The target is a PUA domain-containing protein from Candidatus Marsarchaeota group 2. Its binding site combines helices, strand residues and loops, with hydrophobic side chains lying among charged ones.

Target sequence: MVIKSWANLNFSTTIKYFKLHFISFKLSKQETDRFKVLLDYIGFDKKKDELWVLKIDKHLKAYLLNNKFPLLFEKDNCIFPTVIAAKTFEGYYSEAMVDQGAKPHILNGADLMAPGILSIDLKDSSNIVVIKSEDGAVLAVGRLVKDFIDSLNRKHGKVAENIHYLNDKLYRLLALRRGS

The binder is a nanobody, numbered sequentially rather than by an antibody scheme, and it starts as: QVQLVESGGGLVQAGGSLRLSCAASGRFVSSFNMGWFRQAPGKEREIVGAIDGLTGETYYADSVRGRVTISRDYAQNTVYLQMNSLKPEDTAVYYCAAAIITLPDFVTRPSLYDYWGQGTQVTVSS

The two are predicted to dock like this:
């Protein structure tokens, strides 16, 4: 079953399909330590908390706090926050605010382009950018391109690749994964 | 752990107004989707309205549309339900609920909400 349109799926059938095809596994302490810096930032308690992995396909995994909260995903061996978690990571990643004209394009998977950016707060620790609307709503998670500074200075060209956005395929799978 | 505590319920005359509050505490609650549900005696629990944690978009049930407003104070982690032009039919126990993730088409389903408050009674007298 290919999940491309919500109009063609009922909720109960979609949940049953997801449970049959995607199972999560608890990570060991050693495996969890891969994410130590971020986990320390969010207050992960080694005594109370567990990190779980949901293996969606060969090149896509999600990492769930306590088998419930989707914190991160790994796509093609690169780690990104989920849009679900991005609000809780304020101050950790770079953030870009886009104008109302850019918002519908970002929500349809368009890359982040310099003319649509109202402001950007850069962090030097990663190439990840959380893309937000004027009102502060999280829209997407992107990956800054190598020459993004030039694009910003010229007010023209690509700043970030759109990797994951609200209501995309990954978001829908995570939302429907509910409950054991 | 996530906790939700409702307040502001009580007795009000028809045509009056009431503001319910839901104080949320716990890890990551600022990103959760928040909903208000109500249950009248002998009836099933039903949605009143919801606010998306990521976008701030609101949803309202047809039975209350135009008479209620949901707002959120992120600094205090509190969600409000402002109810105006109250009718005896609005008499119910009102529940605050939180969901880690929802889909726009499923915000009305109680089974998608992960955490629930204890409820607060609203009684609208004629």
């Amino acid at each position: 079953m290919v999940i491309k349109s919500w109009a063609n799926l009922n909720f109960s059938t979609t949940i049953k399909y997801f449970k049959l095809h995607f199972i999560s596994f608890k990570l060991s302490k050693q495996e969890t330590d891969r994410f130590k810096v971020l986990l320390d930032y969010i207050g992960f308690d080694k005594k109370k908390d567990e990190l779980w992995v949901l293996k969606i396909d060969k090149h896509l995994k999600a990492y769930l706090l306590n088998n419930k909260f989707p914190l991160l995903f790994e796509k093609d061996n690169c780690i990104f926050p989920t849009v679900i978690a991005a609000k809780t990571f304020e101050g950790y990643y770079s953030e870009a605010m886009v104008d109302q004209g850019a918002k519908p394009h970002i929500l349809n998977g368009a890359d982040l382009m310099a003319p649509g950016i109202l402001s950007i707060d850069l962090k030097d620790s990663s190439n990840i950018v959380v893309i937000k609307s004027e009102d502060g709503a999280v829209l997407a998670v992107g990956r800054l391109v190598k020459d993004f500074i030039d694009s910003l200075n010229r007010k023209h060209g690509k700043v970030a690749e759109n990797i994951h956005y609200l209501n995309d395929k990954l978001y829908r799978l995570l939302a429907l994964r509910r409950g054991s | 752990q996530v906790q939700l505590v409702e307040s502001g319920g009580g007795l009000v005359q028809a045509g009056g107004s009431l503001r319910l509050s839901c104080a949320a505490s716990g890890r990551f609650v600022s990103s959760f989707n928040m909903g208000w549900f109500r249950q009248a005696p002998g009836k099933e629990r039903e949605i009143v309205g919801a606010i998306d944690g990521l976008t701030g978009e609101t949803y309202y049930a047809d039975s209350v549309r135009g008479r209620v407003t949901i707002s959120r104070d992120y600094a205090q982690n509190t969600v409000y339900l402002q109810m105006n032009s109250l009718k005896p039919e609005d008499t119910a126990v009102y529940y605050c609920a939180a969901a880690i993730i929802t889909l726009p088409d499923f915000v009305t389903r109680p089974s998608l909400y992960d955490y629930w408050g204890q409820g607060t009674q609203v009684t609208v007298s004629s």

All structures and binding outcomes here are computer predictions, not measurements. Each variant is built on and compared with the baseline, the best design up to that point.

The first variant is L54I, in CDR2, where the leucine rests against target I84 and L166. In summary, the predicted change is neutral, and the baseline stays. Isoleucine keeps target L166 and trades I84 for V138, suggesting that a similarly sized aliphatic side chain can serve here.

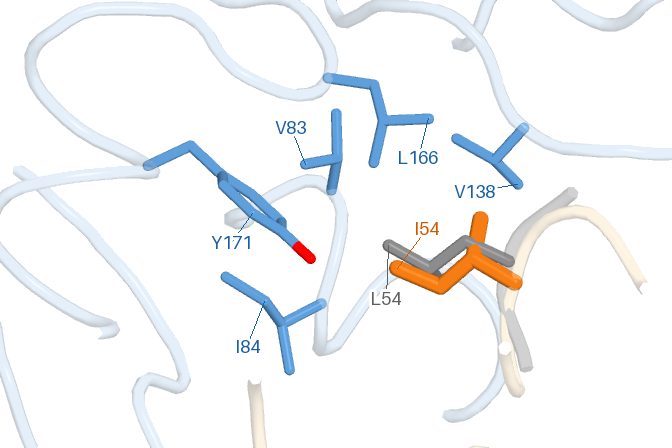
L54I near target I84, V138 and L166, with the old side chain gray, the new one orange and target residues blue. Dashes in these pictures mark polar contacts in a single prediction; the discussion ignores those that don't recur across predictions.

F106Q replaces a CDR3 phenylalanine that lies against target F11. Predicted binding goes up, and Q106 joins the baseline. Glutamine only grazes target L176, so the contacts do not explain the gain, although the aromatic pairing seems dispensable.

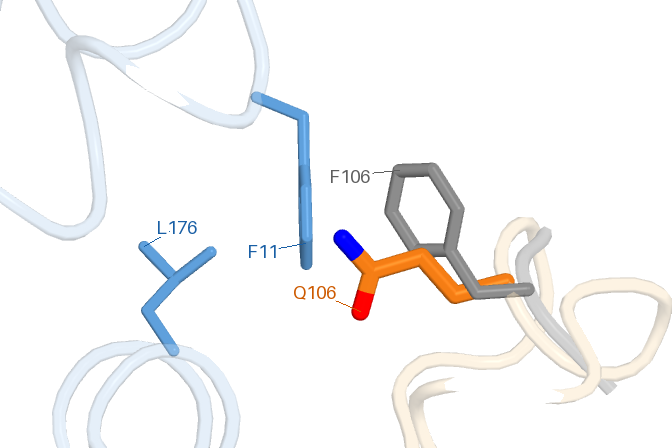
F106Q with target F11 and L176.

Next come S31G and I101L. In CDR1, S31 lightly touches target I84, K87 and T88, while I101 in CDR3 nestles against target I84, Y171, L174 and A175. Modeled binding deteriorates relative to the baseline. Glycine retains only a faint contact with target K87, and leucine exchanges target Y171 for R178. Either a looser CDR1 or a poorer fit at 101 could be responsible.

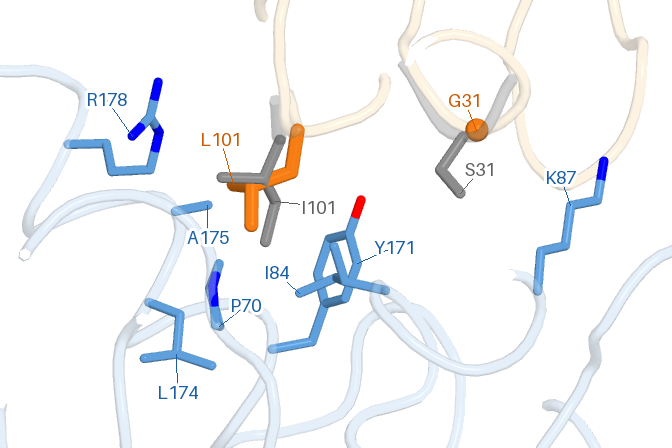
I101L and S31G with target I84, K87, Y171, L174, A175 and R178.

T102E alters a CDR3 residue whose backbone hydrogen-bonds to target Y171. With this substitution, binding drops sharply, per the model. No reliable binding arrangement emerges. Glutamate could make the same backbone bond, so the likelier problem is a charge placed where it cannot stay well solvated.

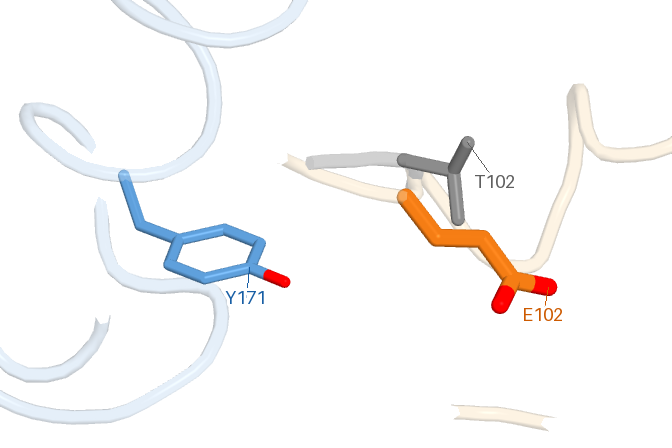
T102E beside target Y171.

F28N and S30D both change CDR1, where F28 lies against target L65, F69 and T88, and S30 brushes target K87. The prediction is a much worse binder. The model cannot place this variant with confidence. Removing a ring from a hydrophobic patch is a plausible cause, but the added aspartate may contribute.

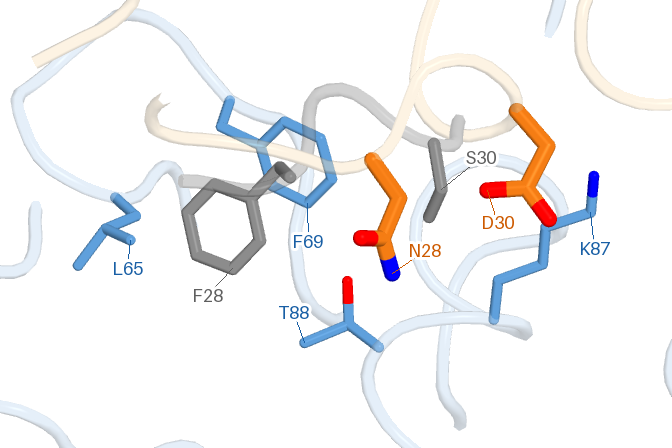
F28N and S30D, laid onto the earlier design's pose, with target L65, F69, K87 and T88.

L112N changes a CDR3 leucine that only skims target R178. As modeled, it appears to leave binding unaffected, and it is not kept. Asparagine makes an equally faint contact with target G179, as might be expected at the edge of an interface.

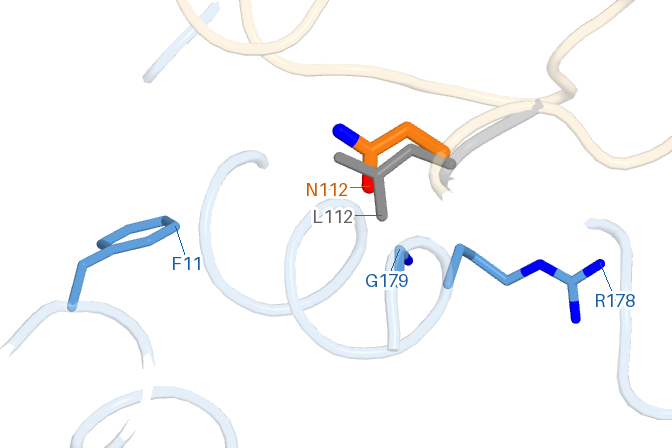
L112N with target F11, R178 and G179.

L54Y replaces the leucine that, in the current baseline, contacts target I84 and shares a backbone hydrogen bond with target V138. In summary, this is a large predicted setback. Tyrosine still touches target I84 and hydrogen-bonds to the backbones of V83 and I84, but the V138 bond is gone. The ring may be too large for a space that accepts leucine or isoleucine.

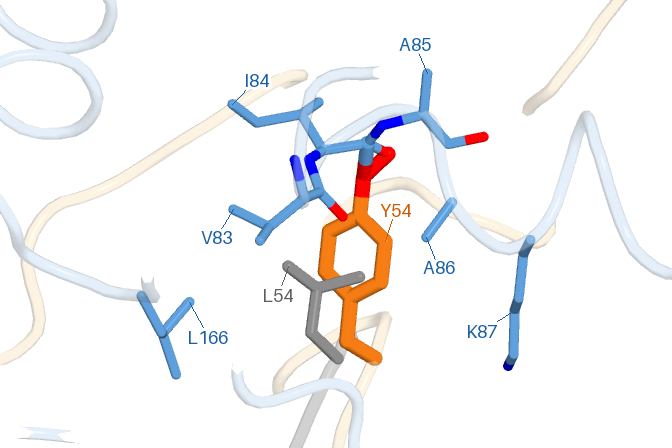
L54Y with target V83, I84, K87 and L166.

G56L and T102L arrive together. G56, in CDR2, has no steady contact, and T102 has its backbone bond to target Y171. Predicted binding goes up, and both substitutions enter the baseline. L56 grazes target D135, while L102 keeps the bond and meets target W6, as do binder N33, A50 and D52. Added hydrophobic contact may help, though neither leucine can be credited alone.

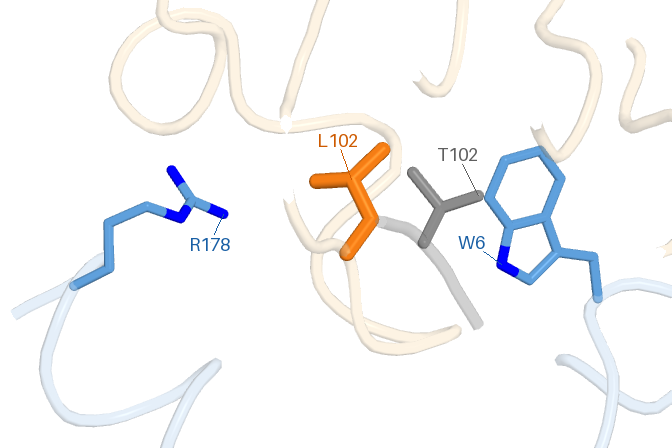
T102L with target W6 and R178.

L102F enlarges the leucine that now touches target W6 and bonds to target Y171. Modeled binding deteriorates against the baseline. The backbone bond survives, but target W6 loses contact with this residue and with binder N33, A50 and D52. Position 102 seems to suit a modest, uncharged side chain better than a ring.

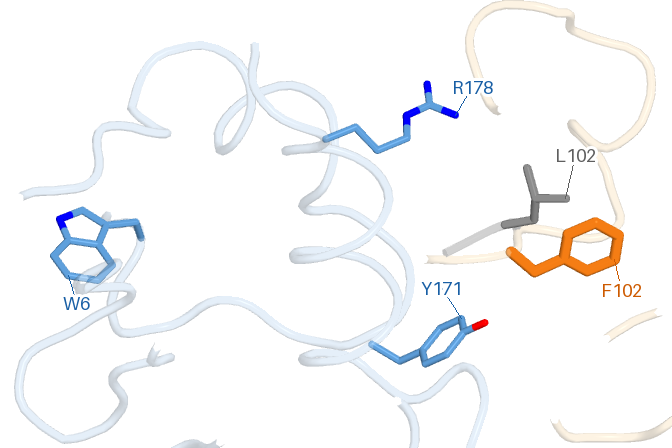
L102F with target W6, Y171 and R178.

The next variant combines S31D and L54S. S31 lightly touches target I84, K87 and T88, while L54 sits among target V83, I84, V138 and L166 and bonds to the V138 backbone. Binding drops steeply, per the model. D31 contacts target F69, A85 and K87 and hydrogen-bonds to K87 and T88. S54 keeps the backbone bond and target L166 but gives up the other packing. Binder Y74 gains target K87, and binder N33, A50 and D52 lose target W6. Lost hydrophobic contact or a partly buried aspartate could outweigh the new bonds.

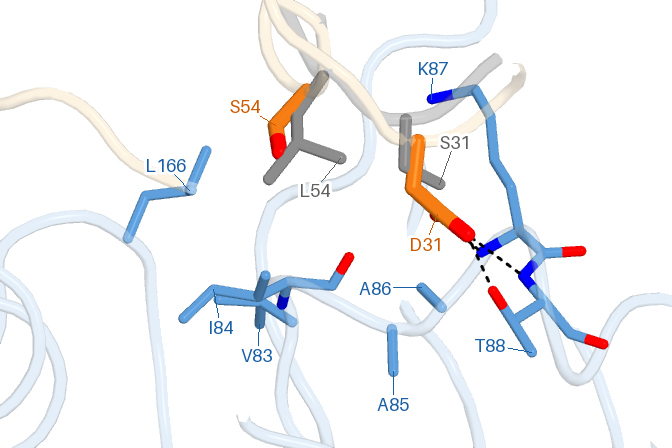
L54S and S31D with target V83, I84, A85, K87, T88 and L166.

V29F changes a CDR1 residue with no steady target contact. The result is a better predicted binder, and F29 is carried forward. Phenylalanine makes no steady contact either, but binder F28 gains target F89, and binder S31 settles against target I84 and K87. Meanwhile binder R27 loses its bond to target G43, binder E57 leaves target S5, and binder I101 leaves target P70. The benefit is probably indirect, through the shape of CDR1.

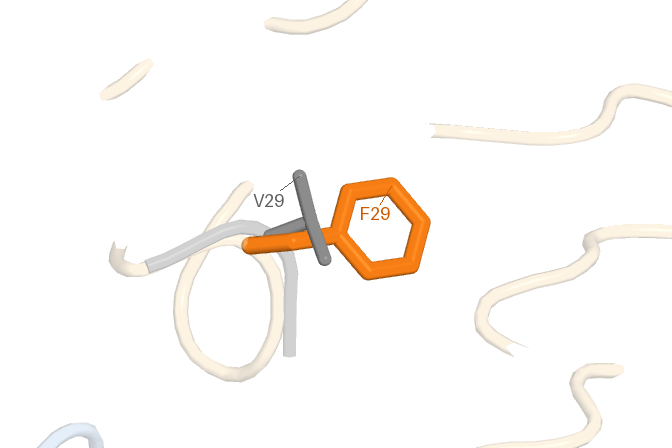
V29F, with no target residue close enough to be drawn.

S30R and I101V follow. S30 brushes target K87 and T88, and I101 rests against target I84, Y171, L174 and A175. As modeled, the pair appears to impair binding. R30 forms a salt bridge with target E90, while V101 loses target L174 and makes a backbone bond to target R178. Binder R27, L56 and L112 also gain contacts, with target G43, A137 and R178 respectively. Valine may underfill its pocket, but the arginine's effect cannot be separated out.

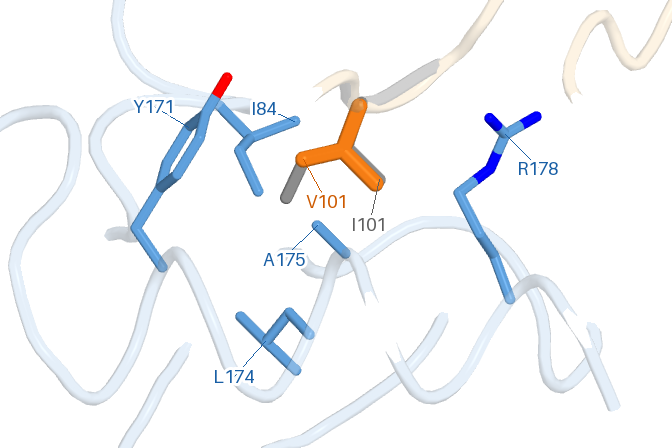
I101V with target I84, Y171, L174, A175 and R178.

T55S and L112F alter two residues with only glancing contacts, T55 in CDR2 with target A137 and L166, and L112 with target R178. In summary, this is a predicted improvement, and both join the baseline. S55 additionally grazes target D135, binder L56 settles against target A137, and the F112 backbone hydrogen-bonds to target R178. Small loop adjustments may account for the gain, though neither substitution is tested alone.

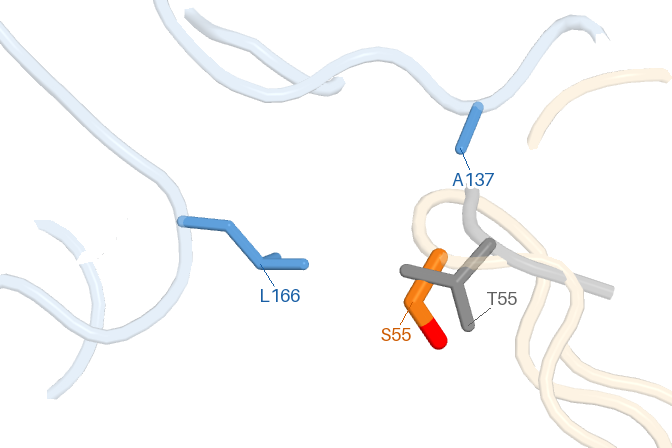
T55S with target A137 and L166.

L54Y is now applied to this baseline, where the leucine contacts target V83, I84, K87 and L166 and bonds to the V138 backbone. Predicted binding goes down sharply. Tyrosine keeps that bond this time and touches target I84, L166 and Y171, so losing the bond cannot explain both tyrosine results. Binder F28 loses target F89, binder S31 trades target K87 for F69, and binder G53 bonds to target K87. Excess bulk remains the likelier explanation.

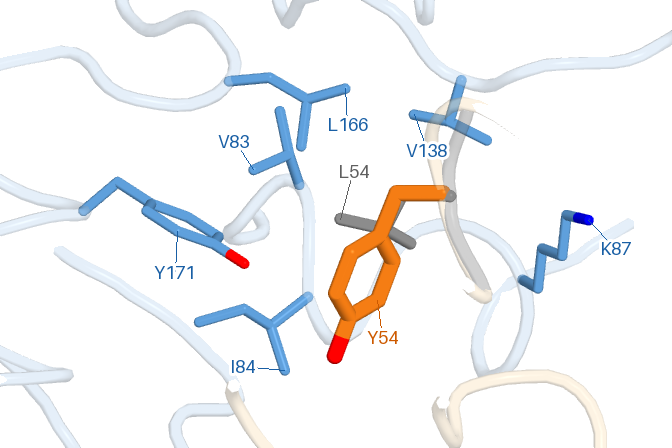
L54Y with target V83, I84, K87, V138, L166 and Y171.

R27S and G53Y change a CDR1 arginine that forms a salt bridge with target D49 and a CDR2 glycine that just reaches target K87. Modeled binding falls far below the baseline. S27 has no steady contact, while Y53 leans on target K87 and bonds to the I84 backbone. The binder shifts, gaining contacts with target W6 and V138, but its F28 loses target F69 and F89, and its S31 loses K87. Both the missing salt bridge and the added bulk could matter.

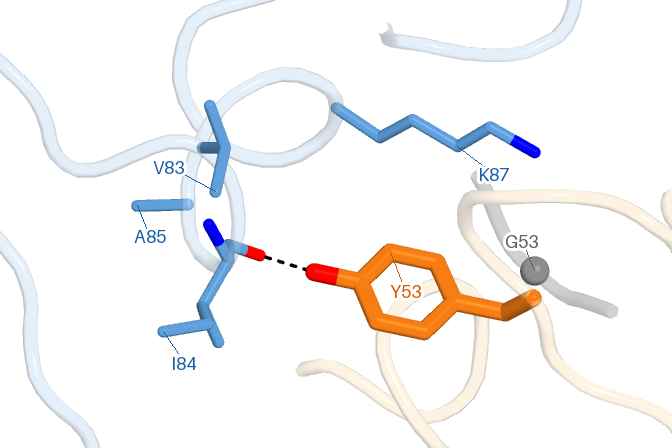
G53Y with target V83, I84, A85 and K87.

G53W changes the same glycine beside target K87, this time alone. Binding drops steeply, per the model. Tryptophan makes a backbone bond to target K87, but the binder shifts again. Despite new contacts with target W6, F69 and V138, binder F28 loses target F89 and binder S31 loses target K87. A large ring at 53 seems enough to disturb the fit, perhaps through crowding or by restricting a backbone shape that glycine allows.

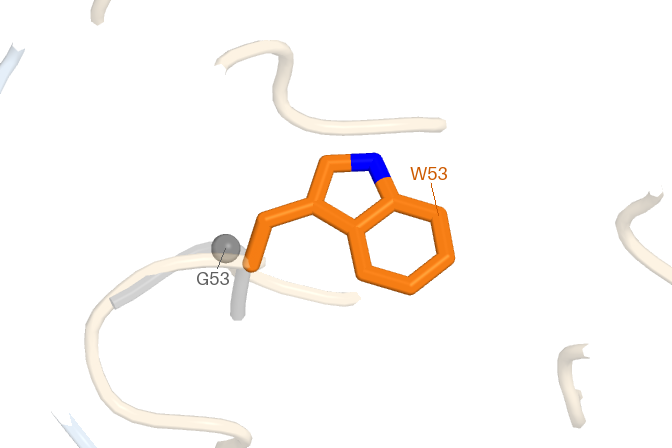
G53W, with no target residue close enough to be drawn.

The best design overall carries V29F, T55S, G56L, T102L, F106Q and L112F. It is predicted to bind far better than the start, with a confidently modeled interface.

Final sequence: QVQLVESGGGLVQAGGSLRLSCAASGRFFSSFNMGWFRQAPGKEREIVGAIDGLSLETYYADSVRGRVTISRDYAQNTVYLQMNSLKPEDTAVYYCAAAIILLPDQVTRPSFYDYWGQGTQVTVSS

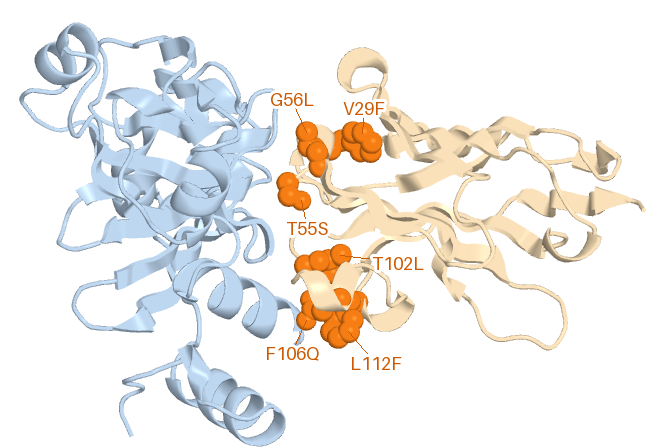
The final complex, with the target pale blue, the binder pale orange and side chains that differ from the start as orange spheres.

For this target, the predictions favor hydrophobic contact from all three binder loops. In CDR1, F28 covers target L65, F69, T88 and F89, with F32 also on F69 and the noncontacting F29 behind them. In CDR2, a medium aliphatic residue at 54 fits against target V83, I84 and L166, beside glycine at 53. In CDR3, I101 and L103 cover the target helix bearing Y171 and A175, with a modest, uncharged residue at 102. Binder R27 and D114 add salt bridges to target D49 and R178, and backbone bonds reach target V138, Y171 and R178. Binder position 106 does better with glutamine than phenylalanine, while 112 appears tolerant.

The predictions disfavor aromatic rings at binder positions 53, 54 and 102, and glutamate at 102. Polar replacements for F28 or L54, and leucine or valine at 101, also look risky, although each is seen only alongside another substitution. Extra hydrogen bonds or salt bridges are no guarantee of better predicted binding when the surrounding packing suffers.